# A nanobody against a ribosomal subunit interface protein

A β-sheet face beside a helix poses a mixed chemical problem: backbone groups need hydrogen-bond partners, while greasy side chains lie among charged ones. The site here was such a surface, on a ribosomal subunit interface protein from unclassified Betaproteobacteria. Nothing was measured; every structure and outcome is a prediction.

Target sequence: MEPDSIRALIEHQSAELRALFPQITDCHSALEQWSEDGERRHSLWLDIRWPQRQALVSGPALHDAQAAVDAAFRLARERVAPTARA

Starting nanobody: QVQLVESGGGLAKPGGSLRLSCVATGTIYRIFAMGWYRQAPGKDRELVAEILMSGSINYADSVKGRFTISRDDAKNAVYLQMSDLKSEDTAVYYCNIKATSLDTRYGLLHDYWGQGTRVTVSS

In silico complex, binder last:
Amino acid sequence: MEPDSIRALIEHQSAELRALFPQITDCHSALEQWSEDGERRHSLWLDIRWPQRQALVSGPALHDAQAAVDAAFRLARERVAPTARA
Amino acid sequence: QVQLVESGGGLAKPGGSLRLSCVATGTIYRIFAMGWYRQAPGKDRELVAEILMSGSINYADSVKGRFTISRDDAKNAVYLQMSDLKSEDTAVYYCNIKATSLDTRYGLLHDYWGQGTRVTVSS
Repeated sequence: MEPDSIRALIEHQSAELRALFPQITDCHSALEQWSEDGERRHSLWLDIRWPQRQALVSGPALHDAQAAVDAAFRLARERVAPTARA
Repeated sequence: QVQLVESGGGLAKPGGSLRLSCVATGTIYRIFAMGWYRQAPGKDRELVAEILMSGSINYADSVKGRFTISRDDAKNAVYLQMSDLKSEDTAVYYCNIKATSLDTRYGLLHDYWGQGTRVTVSS
């Protein structure tokens, strides 16, 4: 996946997360990339904040960058969803 | 440039205590995690303790109950209090910070490493 495509995916998923949970005040992402045994690995870190709360996601390390982004945002939704019911 | 300066290593007897310190200087915009890794002779570098900027803390099983990680955000510092030291704790200890160097909503995560401080536990 091209680097610009990865950024666009992250930006899109971040916007969807914020639309689902309007209480979110900040969402910052950092992509960790490395090579292990000749294979690329990706892990997306998310720092998500809402009033007096923070969730930090360290996403799973996956070969497929899109899968890594998707998995991190799935974890993010799980972290934020309990507070949305309150 | 980000620089990490470790201190506090040295010699200890079994059952003794040491306190490691690490201070980060330079331009750091967003820290995601701070921690300590160690590498014993002939072994791979391993995580000892990590504190996420959300406040969550992870310890290696071998150090749980004996080591305590803490941070001082005003100084950009991370500490490792080591108690009940054992010979298997002998290693070079490395400070690590995972952070971005730019204040953006998206960036690459960089690992910053100190030069290492040696801890030797001997009878």

Numbering is sequential along each chain, not by an antibody scheme. All changes were to the binder, each made on the best design so far, called the parent.

## 1. K98→Y + L109→V

In silico, the K98→Y + L109→V variant's affinity fell far below the parent's. In CDR3, K98 had formed a salt bridge with target E32 and leaned on W45. L109 had rested against target A30, E32 and W45, its backbone hydrogen-bonded to L31. The variant could not be placed reliably, and either the lost charge or the shorter side chain might be responsible.

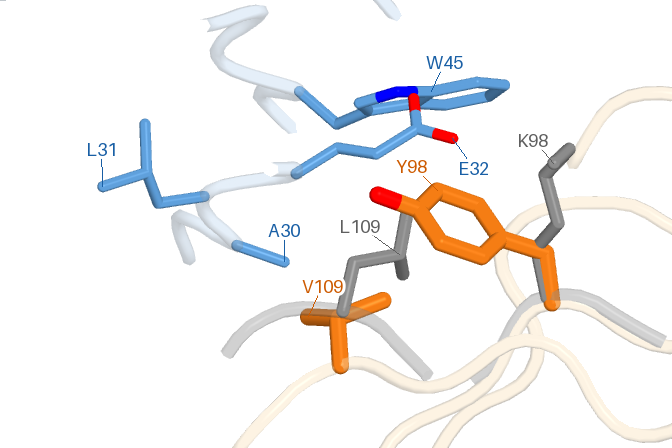
K98→Y + L109→V overlaid on the parent's pose near target A30, L31, E32 and W45, with old side chains gray, new ones orange and target residues blue. These views use one predicted model apiece and draw its polar contacts as dashes; some don't hold up in repeat predictions, and the text doesn't count them.

## 2. A33→L + G107→S

The predicted effect of A33→L + G107→S on binding was an improvement, making this the new parent. CDR1 position 33 still touched target W45, and CDR3 position 107 kept its backbone bonds to target S29 and L31. Binder L52 left W45, while R105 lost its D26 salt bridge and a hydrogen bond to S29. Leucine may cover the tryptophan better, or serine may stiffen the loop; neither was tested alone.

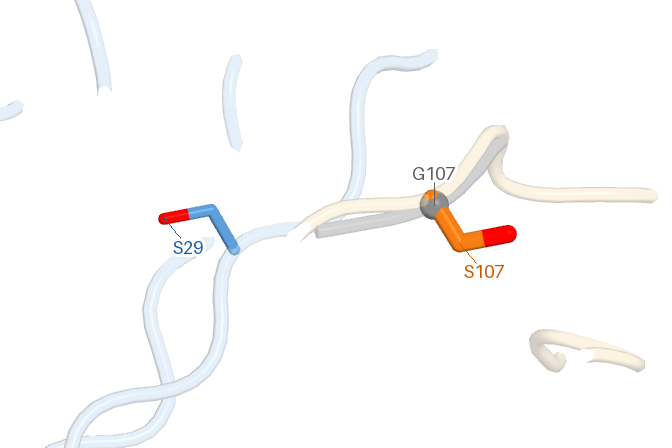
G107→S beside target S29.

## 3. L109→I

With L109→I, predicted binding went down. Isoleucine kept leucine's contacts and added packing against target L31, so the contacts do not explain the decline. Branching nearer the backbone may fit less comfortably.

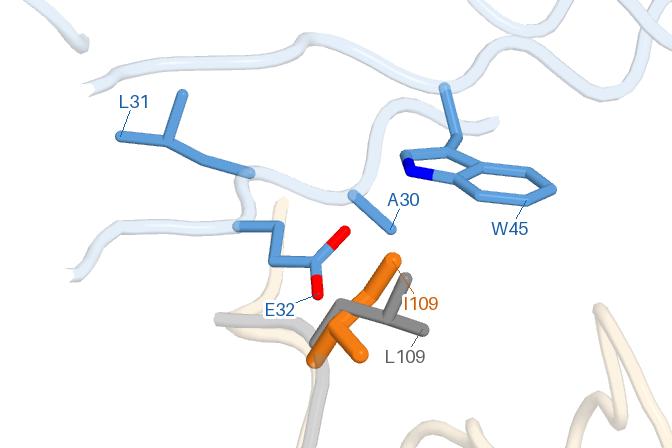
L109→I among target A30, L31, E32 and W45.

## 4. F32→S + R105→L

Modelled affinity for F32→S + R105→L dropped sharply, and no dependable pose emerged. CDR1's F32 had covered target A30, W45, D47 and L56, a patch that small, polar serine seems ill suited to fill. CDR3's R105 had bonded to target S29 through its backbone. The two effects were not separated.

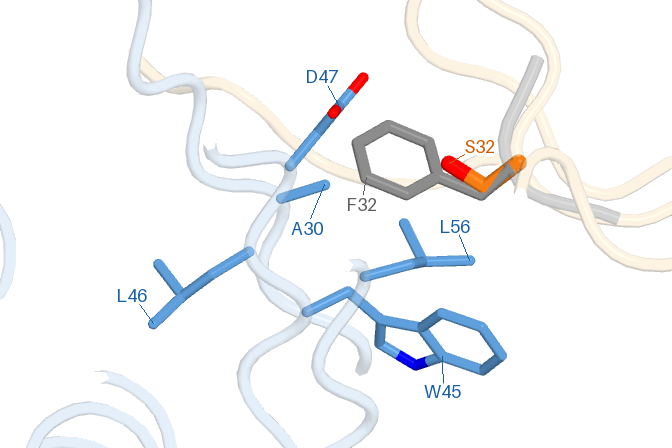
F32→S overlaid on the parent's pose near target A30, W45, L46, D47 and L56.

## 5. Y106→Q

The computed effect of Y106→Q was a large reduction in binding, with no convincing placement on the target. This CDR3 tyrosine had lain against R7 and I10 of the target helix. Polar glutamine probably made a poor partner for their hydrocarbon surfaces.

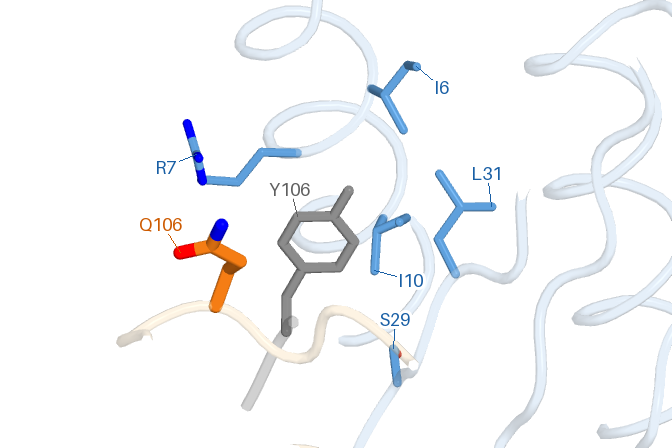
Y106→Q overlaid on the parent's pose near target I6, R7, I10, S29 and L31.

## 6. R105→I + L108→W

Making R105→I + L108→W in CDR3 lowered predicted binding. Position 105 retained its backbone bond to target S29, and tryptophan extended position 108's contact from target L31 to Q33, so the contacts offer no clear cause. The pose did survive without arginine, which casts suspicion on F32→S in design 4.

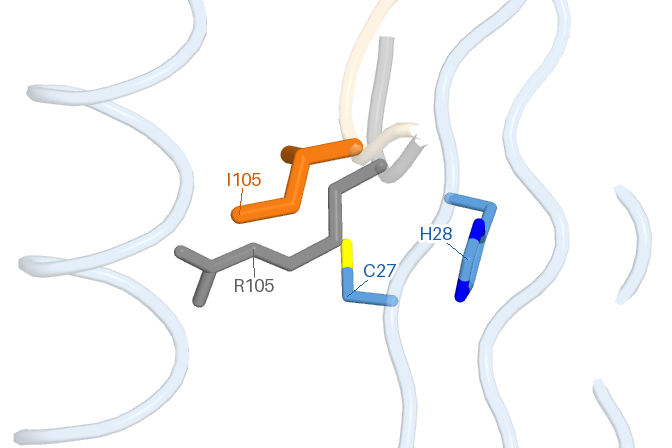
R105→I beside target C27 and H28.

## 7. L109→Y

In silico, L109→Y bound far more weakly than the parent and lacked a trustworthy pose. The space leucine had occupied among target A30, E32 and W45 may not accept a bulky ring without disturbing the backbone bond to L31.

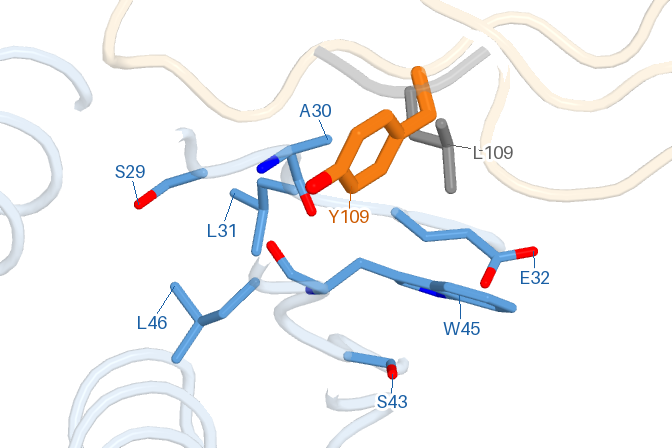
L109→Y overlaid on the parent's pose near target A30, L31, E32 and W45.

## 8. F32→G

The predicted effect of F32→G was a steep loss of binding, leaving the pose uncertain. Glycine removed the ring that had spanned target A30, W45, D47 and L56. Since this change came alone, it suggested that the ring was an anchor.

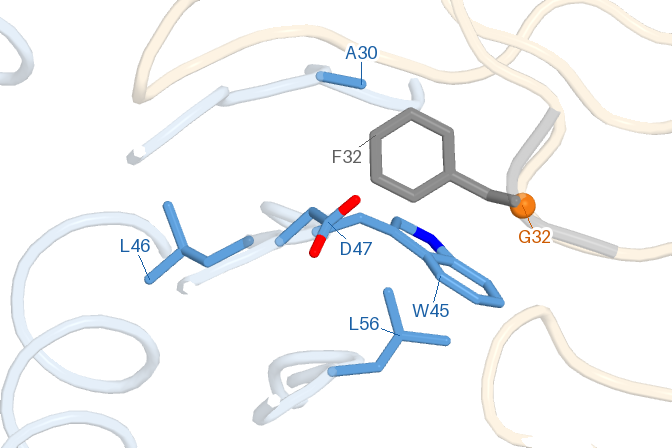
F32→G overlaid on the parent's pose near target A30, W45, L46, D47 and L56.

## 9. Y29→S

With Y29→S, predicted binding went up, and the design became the parent. Neither residue at this CDR1 position touched the target consistently. Elsewhere, binder M53 gained contact with target D47, R30 lost a salt bridge to D26, and L108 left L31. The benefit was presumably indirect, perhaps a resettling of the loops.

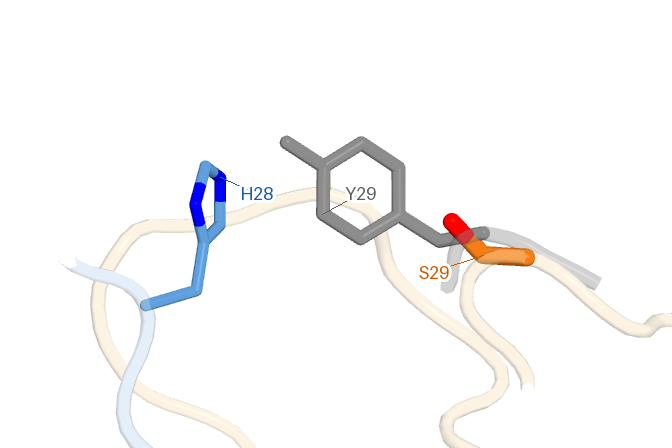
Binder Y29→S near target H28.

## 10. D103→G + S107→A

Computed affinity for D103→G + S107→A declined relative to the parent. CDR3 position 103 still only grazed target H28, alanine preserved the backbone bonds to target S29 and L31, and binder L108 regained L31. No lost contact explained the result; glycine's flexibility or the missing hydroxyl might.

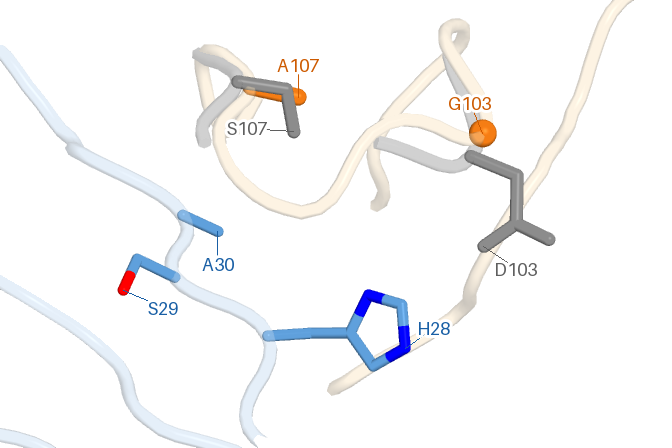
D103→G + S107→A near target H28, S29 and A30.

## 11. S107→G + L109→N

The modelled effect of S107→G + L109→N on binding was a large reduction, with no reliable pose. Glycine at 107 had supported the backbone bonds in the starting design. The likelier cause was therefore asparagine, a polar amide where leucine had met target A30 and W45.

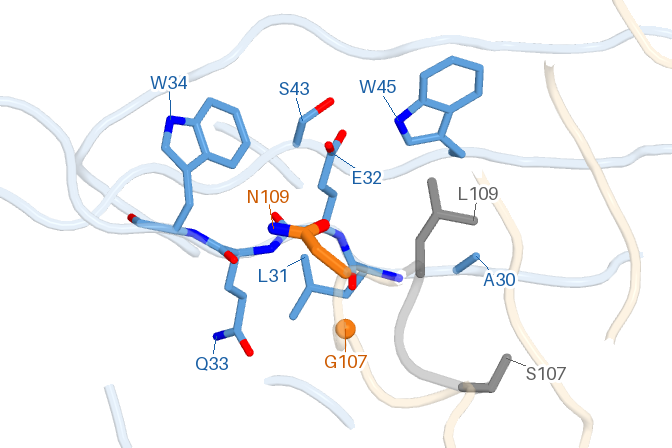
S107→G + L109→N overlaid on the parent's pose near target A30, L31, E32 and W45.

## 12. D103→N + L109→F

Introducing D103→N + L109→F sent predicted binding far down and left the docking unresolved. Binder D103 had only brushed target H28, whereas L109 had sat snugly against A30, E32 and W45. As with tyrosine, a ring probably fitted badly there, though this design did not isolate it.

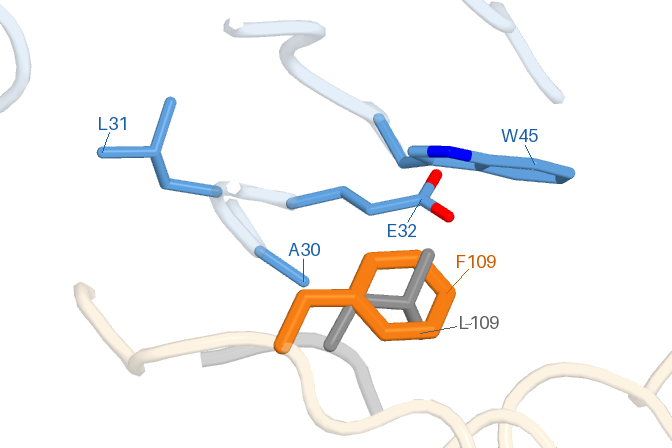
L109→F near target A30, L31, E32 and W45.

## 13. Y106→V

In silico, the Y106→V variant's affinity improved, and it replaced the parent. Valine gave up the contact tyrosine had by then made with target L31, but stayed against R7 and I10 and gained a backbone hydrogen bond to R7. Together with the glutamine result, this suggested a need for nonpolar surface, with no ring required.

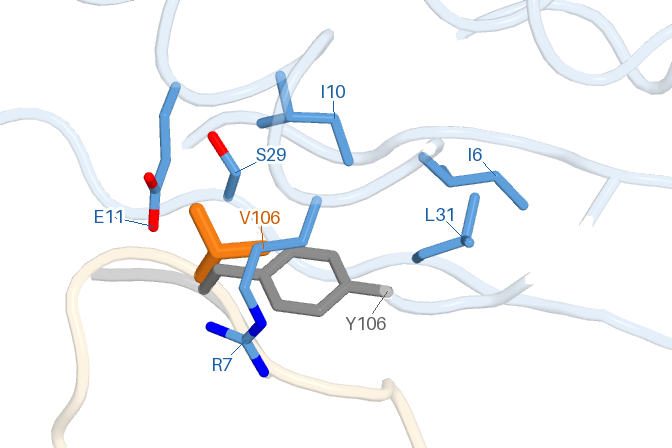
Y106→V near target R7, I10, S29 and L31.

## 14. F32→I

The computed effect of F32→I was much weaker binding. Isoleucine reached target W45 and L56 but not A30 or D47. Binder R30 also stopped packing against D47 and K98 against W45, although L108 regained L31. Hydrophobicity alone apparently could not replace the broad, flat ring.

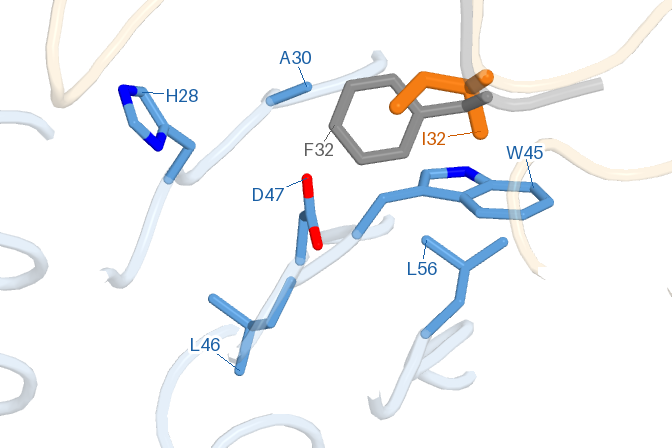
F32→I near target A30, W45, D47 and L56.

## 15. T100→A

With T100→A, predicted binding stayed about level, and the parent was retained. This CDR3 threonine had just skimmed target A30, and alanine made no lasting contact, so little seemed to depend on it.

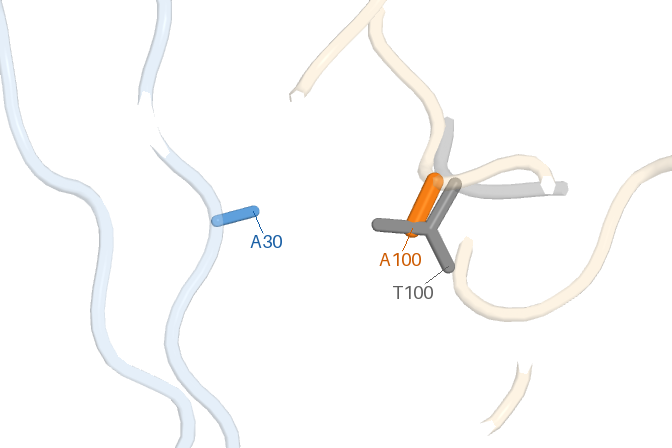
T100→A beside target A30.

## 16. S107→H

Modelled affinity for S107→H fell far below the parent's. Histidine kept the backbone bond to target L31, but positions 107 and 105 both lost theirs to target S29. Binder R30 lost packing against D47, while T100 settled against A30 and R105 moved away from the like-charged R18. The larger side chain probably pried CDR3 off the target strand.

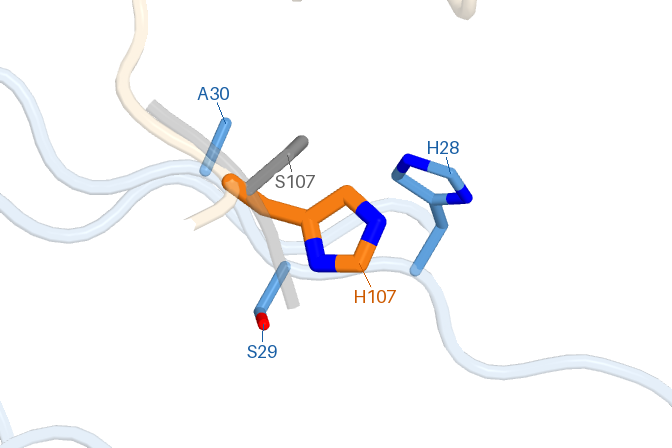
S107→H near target H28, S29 and A30.

## The final design and what the target wants

Design 13 was the best overall, carrying Y29→S, A33→L, Y106→V and G107→S. It had a confidently modelled interface and far better predicted binding than the start.

Final nanobody: QVQLVESGGGLAKPGGSLRLSCVATGTISRIFLMGWYRQAPGKDRELVAEILMSGSINYADSVKGRFTISRDDAKNAVYLQMSDLKSEDTAVYYCNIKATSLDTRVSLLHDYWGQGTRVTVSS

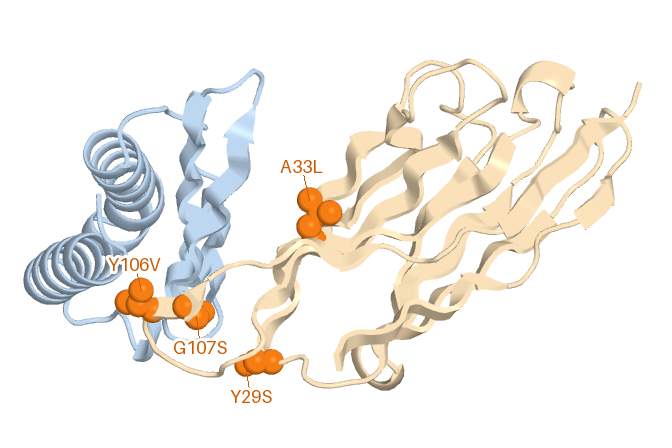
The final complex, with the target pale blue, the binder pale orange and side chains that differ from the start as orange spheres.

The predictions favor a CDR3 whose backbone at 105, 107 and 109 pairs with the target strand at S29 and L31. Position 107 suits a small residue, with serine in the best design. Position 109 prefers leucine: isoleucine was worse, and every design with an aromatic, polar or shorter residue there fared far worse. At 106, compact, nonpolar valine suits the target helix at R7 and I10.

On the sheet face, the predictions favor phenylalanine at binder 32, spanning target A30, W45, D47 and L56, and a small serine at binder 29. Binder L33 against W45 and the salt bridges from R30 to target D47 and K98 to target E32 remained in the final model, though their separate contributions were not established. The changes to avoid are shrinking binder F32, reshaping L109, placing a polar amide at 106 and crowding 107.